Client: My target is killer cell lectin-like receptor subfamily B member 1B allele A isoform X1 from Erpetoichthys calabaricus, possibly just one domain: MAIKVYEGDHTQQTESIADKSNKCCPDLWVKRRKNCYYFSVNKTTWERSNWQCGSHGSQLAAAEDEEELDFLIDYCRSYLIFWIGLKRNPKEGWSWINEQLFNLSWKTQVKEDGGDCALVRKQSVQSKTCSTGFHWICKKPLEHYNPSNTTGVCRVLGSDGSG

My starting nanobody, numbered sequentially, is: QVQLQESGGGLVQPGGSLRLSCSASGSLSDIYRIGWYRQALGKQRELVANIIIFDGKTYIDSVKGRFTISRDNAKNMVYLQMNSLKPEDTAVYFCNAILVVSGDSGDLEDYWGQGTQVTVSS

Predicted structure:
């Protein structure tokens, strides 16, 4: 099994590269399009995972379109399992933590496997009991340069990478 | 089990270059993160450079533009090219790999090499 390596999921070099000269991601975060993603080393419950994301100015990853969901799934490979920001409301069904409902027209749907929290793994999205320990994915928008950095490198203070 | 072994350390003058190598006795095909840390005398170990899964590369600010991390999957090797070395780069450099445990729970295992000394003498 070969592991493909991506730096931010990019399919080809199109027109908008020149539009983002002053925005970047913190160290150890993966850049894709207009967002930064952190794939944790540690494991914890769904709620503690979201709290960890909050401590870095982010939230558990909520996919805004099918291509983003596919990116998150592809990042998992065969063995990796990550909580995402998708949780079942008893009356309304699956919704993202940004309060948008999960789009039932998408090709990938939540495979029921118990529980009310969703994770990504090998080519699927699955439900699991929210108190189970898994890795997690945080997402936040690109951030502007911190002009206090003398090197001009994009660095976000407060990113400690702790689990 | 994976064992990591660093090589390529040594004594160099300021402005010089060194290339560190990290070899693995097992497969590195399931890498979650792999990279280099360093520990100067009397200081805490700090990250220097990492390759995150899918070839995302990160560097600490003090080495950006001077150090380059790379890997050769076919040879199970990770490299750190260190250019424009400064006395403050003097430290023991450690190779670190975090690997995905195959086939099951998505657990991660953490492996460290023994370290190699880099000394930049003025």
């Amino acid at each position: 099994m070969a592991i493909k390596v991506y730096e931010g999921d990019h399919t080809q070099q199109t027109e908008s590269i020149a539009d983002k000269s002053n925005k970047c991601c913190p160290d150890l975060w993966v850049k894709r399009r207009k967002n930064c993603y952190y794939f944790s080393v540690n494991k914890t419950t769904w709620e503690r995972s979201n709290w960890q994301c909050g401590s870095h100015g982010s939230q558990l990853a909520a996919a805004e379109d099918e291509e983003e969901l596919d990116f998150l799934i592809d990042y998992c490979r065969s063995y990796l399992i990550f909580w995402i920001g998708l949780k079942r409301n008893p009356k309304e069904g699956w919704s993202w933590i940004n309060e948008q409902l999960f789009n039932l027209s998408w090709k990938t749907q939540v495979k029921e496997d118990g529980g009310d929290c969703a994770l990504v793994r090998k080519q699927s999205v699955q439900s699991k009991t929210c108190s189970t320990g898994f890795h997690w994915i945080c997402k936040k928008p690109l951030e502007h340069y911190n002009p206090s950095n003398t090197t001009g490198v994009c660095r976000v203070l407060g990113s400690d990478g702790s689990g | 089990q994976v064992q990591l072994q660093e090589s390529g350390g040594g004594l160099v003058q300021p402005g010089g270059s060194l290339r560190l190598s990290c070899s693995a006795s097992g497969s590195l095909s399931d890498i979650y993160r792999i990279g280099w840390y360093r520990q100067a005398l009397g200081k805490q170990r700090e990250l220097v450079a990492n390759i995150i899964i899918f070839d995302g590369k990160t560097y600490i600010d003090s080495v950006k533009g001077r150090f380059t991390i790379s890997r050769d999957n076919a040879k199970n090797m990770v490299y750190l090219q260190m250019n424009s070395l400064k006395p403050e780069d003097t430290a023991v450099y450690f190779c670190n790999a975090i690997l995905v445990v195959s086939g099951d729970s998505g657990d991660l295992e953490d492996y460290w090499g023994q370290g190699t000394q880099v000394t930049v003498s003025s």

What is the site like?

Consultant: It mixes hydrophobic target residues, including L28, F39, V41, Y75 and L80, with polar ones such as K43, S78 and H135. All structures and binding effects here are computed rather than measured, and may be mistaken.

Client: What does D55A/V101M do to the nanobody?

Consultant: It is predicted to be damaging. It removes a CDR2 charge and lengthens a CDR3 side chain, but neither design docks convincingly, so contacts cannot say why.

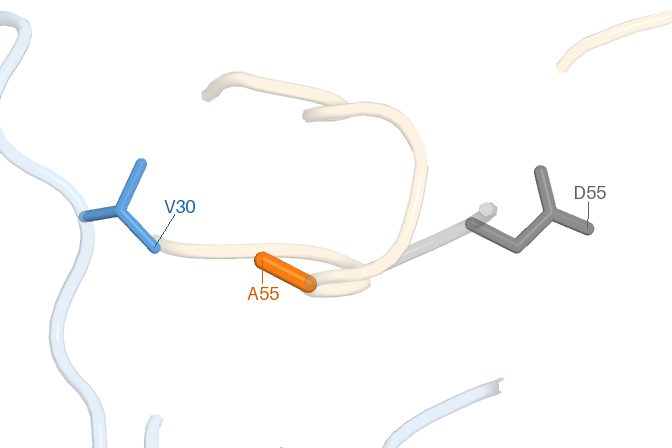
D55A near target V30, with the old side chain gray, the new orange and target residues blue. Only one of the repeated predictions is pictured each time, with dashes for its possible hydrogen bonds; the text counts only contacts that most of the models share.

Client: And S102G/G103R in CDR3?

Consultant: Predicted binding is about unchanged. Moving the glycine and adding a positive charge leaves the placement uncertain, so the starting design stays.

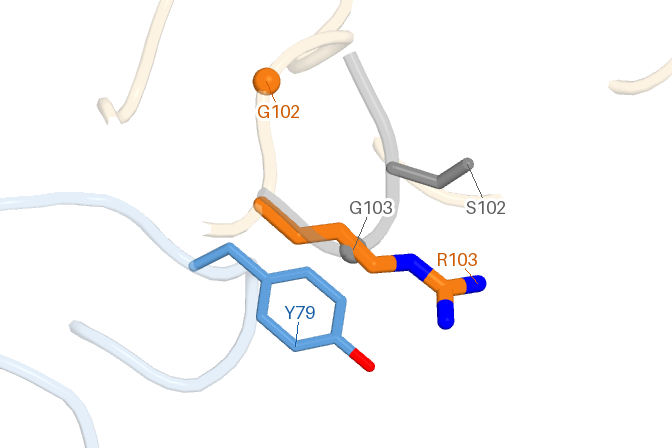
S102G/G103R with target Y79.

Client: What about F54Y/I98V?

Consultant: That is a poorer predicted binder. CDR2 gains a hydroxyl and CDR3 loses a methyl group, with no reliable pose to interpret.

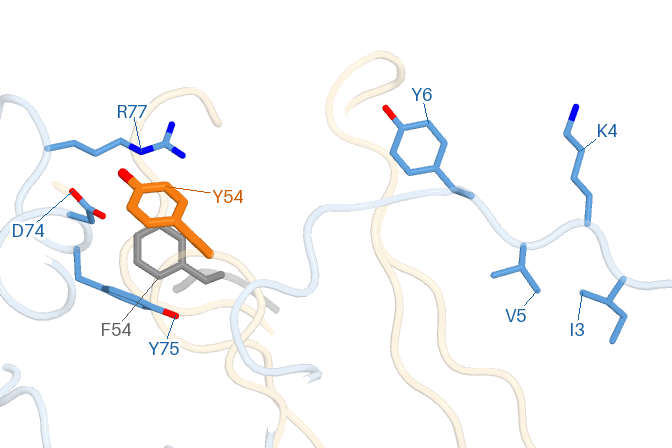
F54Y with target residues including D74, Y75 and R77.

Client: Y59F alone?

Consultant: Removing this CDR2 hydroxyl is expected to hurt. The binder still has no settled position, so the cause is unclear.

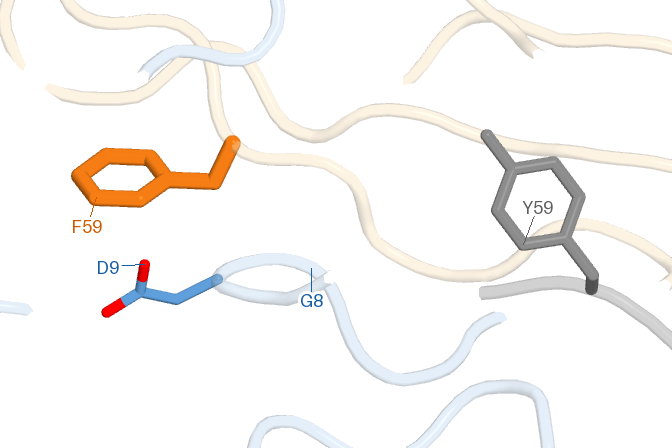
Y59F with target G8 and D9.

Client: How does Y32F/D55G fare?

Consultant: It is predicted to bind better and becomes the best design so far. A credible pose appears, with F32 in CDR1 against target F39, V41 and L80, while G55 makes no lasting contact. That greasy patch plausibly prefers a ring without a hydroxyl, though either substitution could be responsible.

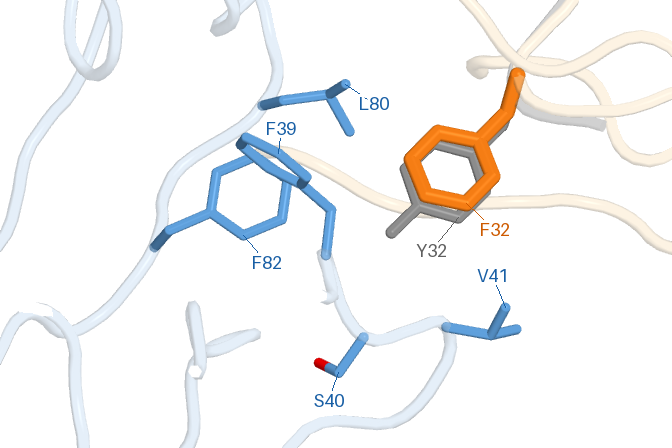
Y32F with target F39, S40, V41, L80 and F82.

Client: Building on that, I52D?

Consultant: It is predicted to be advantageous and is kept. In CDR2, I52 rests against target L28 and V30, whereas aspartate only grazes V30 and Y75. The pose shifts, and binder I53 loses its backbone hydrogen bond to target Y75. These losses do not explain the gain.

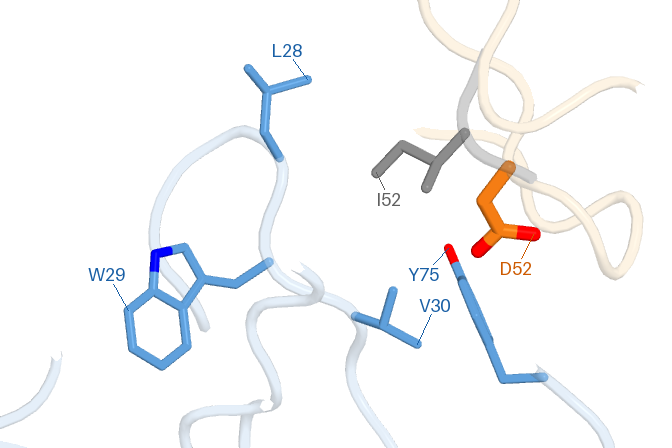
I52D with target L28, W29, V30 and Y75.

Client: What about F54L/D104E?

Consultant: This is a better predicted binder, and both substitutions carry forward. F54 lies against target F71, D74, Y75 and R77, and leucine retains the last three here. Binder position 104 skims target Y79 before and after. As the pose moves, binder D52 gains a hydrogen bond to target Y75. The smaller leucine may let CDR2 settle, but its effect is not isolated.

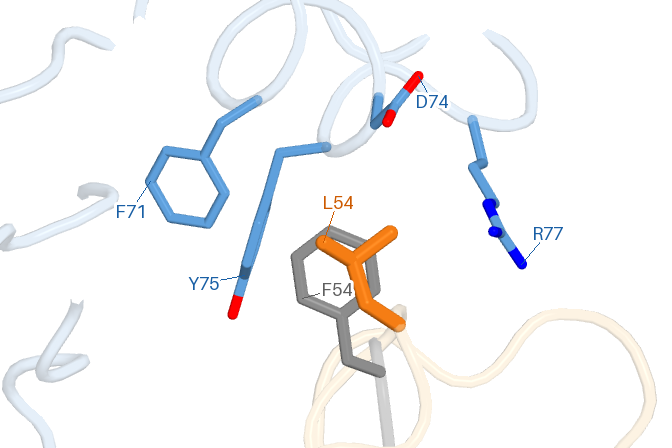
F54L with target F71, D74, Y75 and R77.

Client: And F32G/R33L in CDR1?

Consultant: It is predicted to bind far worse. Beforehand, F32 sits against target F39 and L80, and R33 against target L28; afterwards, the binder has no dependable placement. Stripping the ring probably removes a hydrophobic anchor, although losing the arginine may also matter.

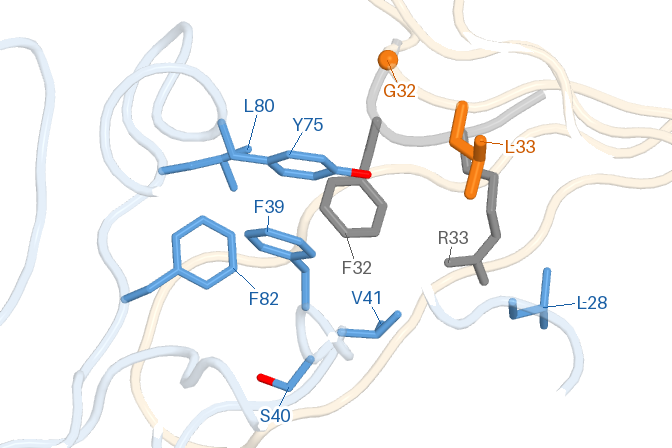
F32G/R33L overlaid on the earlier pose, with target residues including L28, F39 and L80.

Client: What does K57T/T58A do?

Consultant: It is expected to help, and joins the best design so far. Neither CDR2 position touches the target consistently, before or after. Both side chains shrink and a positive charge goes, so any benefit may be indirect.

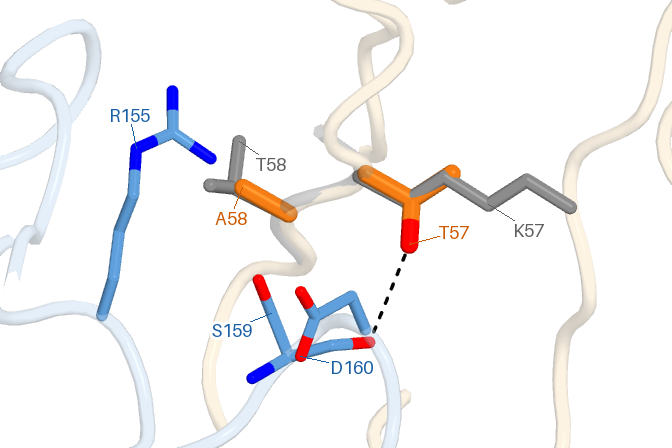
K57T/T58A with target R155, S159 and D160.

Client: And I34L?

Consultant: It is predicted to be tolerated, without a gain, and is not kept. Both isomers at this CDR1 position lack a persistent target contact, which fits that result.

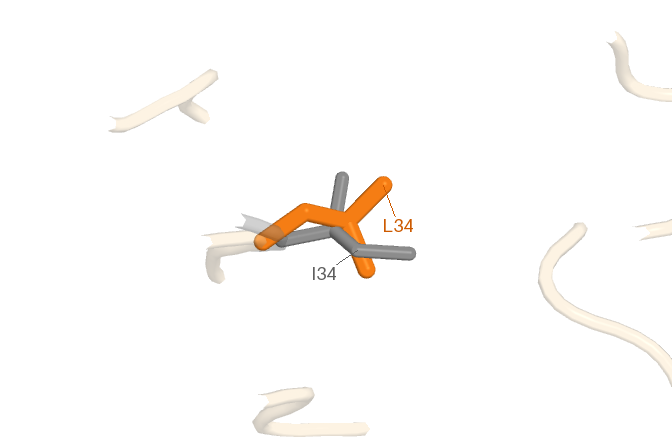
I34L, with no target residue near enough to draw.

Client: How about D30N/G56L?

Consultant: It is predicted to be severely damaging. D30 in CDR1 hydrogen-bonds to target S78, while asparagine leans on Y79 instead. In CDR2, G56 has no regular partner, and leucine brushes target V5 in a shifted pose. Losing either the charge or glycine's backbone freedom could be costly.

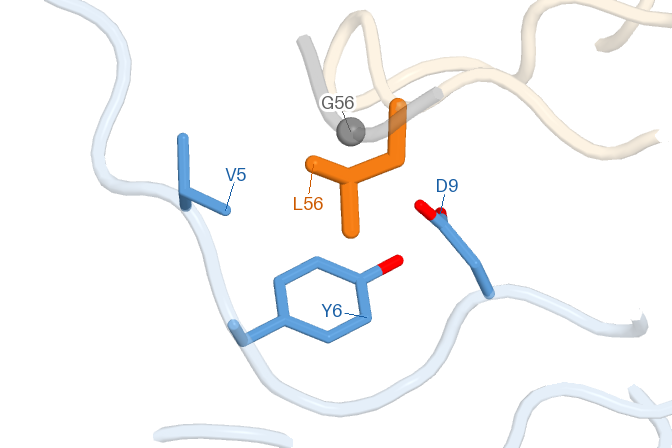
G56L with target V5, Y6 and D9.

Client: And D30N/I31L?

Consultant: That is a far poorer predicted binder too. The bond to target S78 gives way to a faint touch on Y79, while binder position 31 stays unengaged. Two large setbacks sharing D30N cast suspicion on it, though neither trial tests it alone.

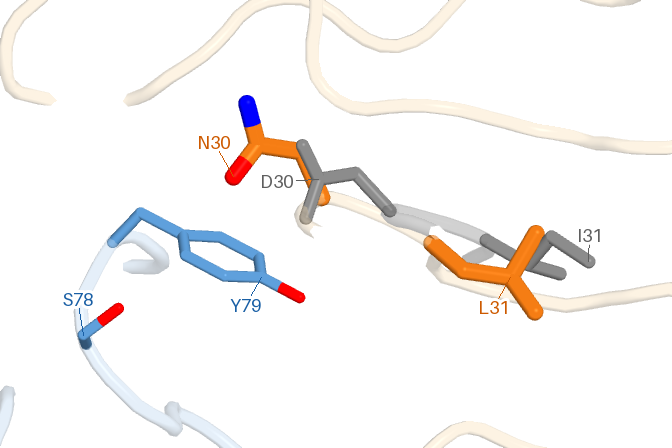
D30N/I31L with target S78 and Y79.

Client: What about N50R/L108F?

Consultant: It is predicted to bind worse. In CDR2, N50 hardly reaches target L28, whereas arginine hydrogen-bonds to the target's W29 backbone. In CDR3, phenylalanine keeps leucine's contacts with target V41 and H135 and adds L80. However, the binder shifts: its framework L47 leaves target D27, and its S105 exchanges a backbone hydrogen bond to target K43 for a side-chain one. The added bulk may disturb the fit despite the new contacts.

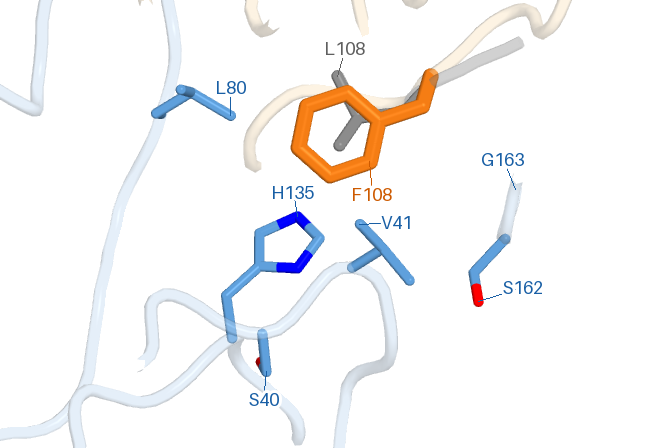
L108F with target residues including V41, L80 and H135.

Client: And G56L/G106S?

Consultant: The pair is expected to hurt. Leucine reaches target I3, where glycine has no stable contact. S106 in CDR3 keeps glycine's backbone hydrogen bond to target H135 and also meets L80. The pose moves and binder D30 loses its bond to target S78, possibly to accommodate the leucine.

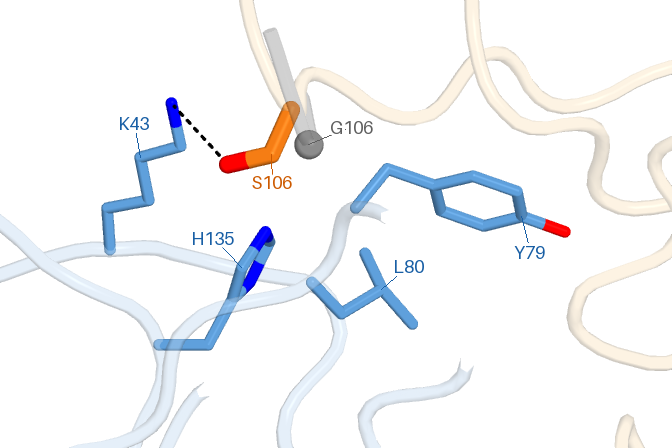
G106S with target K43, Y79, L80 and H135.

Client: How does G103P/G106S fare?

Consultant: It is predicted to bind about equally well, so the best design so far stays. Proline adds a glancing contact with target Y79. Serine retains the backbone bond to target H135 and gains hydrogen bonds involving K43, H135 and the Y79 and I81 backbones. Losses in the shifted pose may offset this: binder D30, L54 and V100 part from target S78, D74 and L80, respectively. This tolerance points toward G56L as the liability in G56L/G106S, and suggests the S78 bond is replaceable.

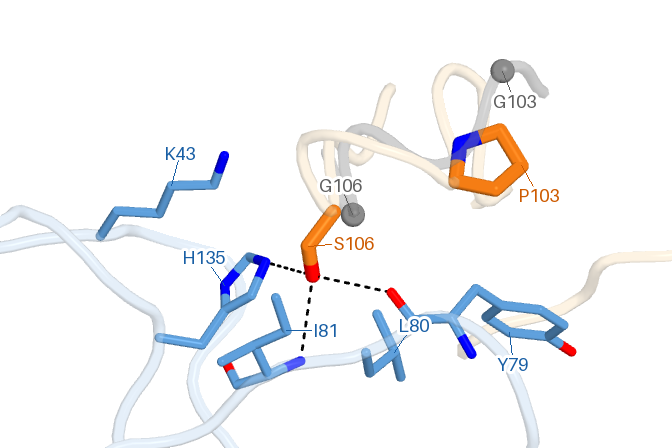
G103P/G106S with target K43, Y79, L80, I81 and H135.

Client: Which design is best overall?

Consultant: The one carrying Y32F/I52D/F54L/D55G/K57T/T58A/D104E, predicted to bind far better than the start, with a confidently modelled interface: QVQLQESGGGLVQPGGSLRLSCSASGSLSDIFRIGWYRQALGKQRELVANIDILGGTAYIDSVKGRFTISRDNAKNMVYLQMNSLKPEDTAVYFCNAILVVSGESGDLEDYWGQGTQVTVSS

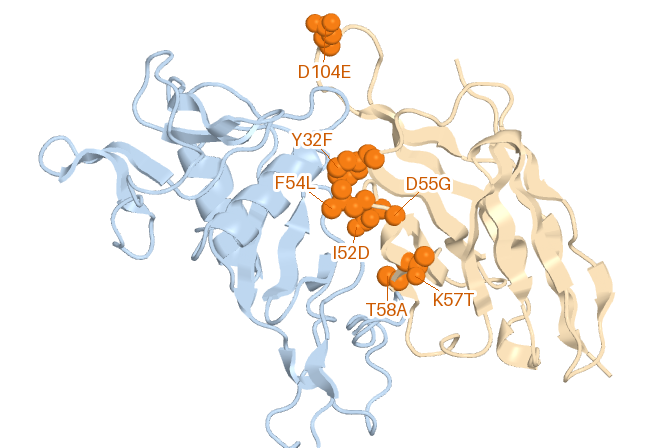
The final complex, with the target pale blue, the binder pale orange and substituted side chains as orange spheres.

Client: So what does this target want from a binder?

Consultant: The predictions favor hydrophobic contacts from all three binder loops: aromatic F32 on target F39, V41 and L80; aliphatic I53 and L54 around target Y75 and R77; V100 on target S78 and L80; and L108 on target V41 and H135. Binder R33 and L47 cover target L28.

They also favor acidic binder side chains at D30, D52 and D107, which respectively hydrogen-bond to target S78 and Y75 and form a salt bridge with K43. The binder's S105 and G106 backbones bond to target K43 and H135. Several of these positions are never varied, so their roles rest on the modelled structure alone.

Judging from paired substitutions, avoid stripping F32 and R33, neutralizing D30, putting leucine at 56, or enlarging 50 and 108 together. Extra contacts alone do not ensure better predicted binding.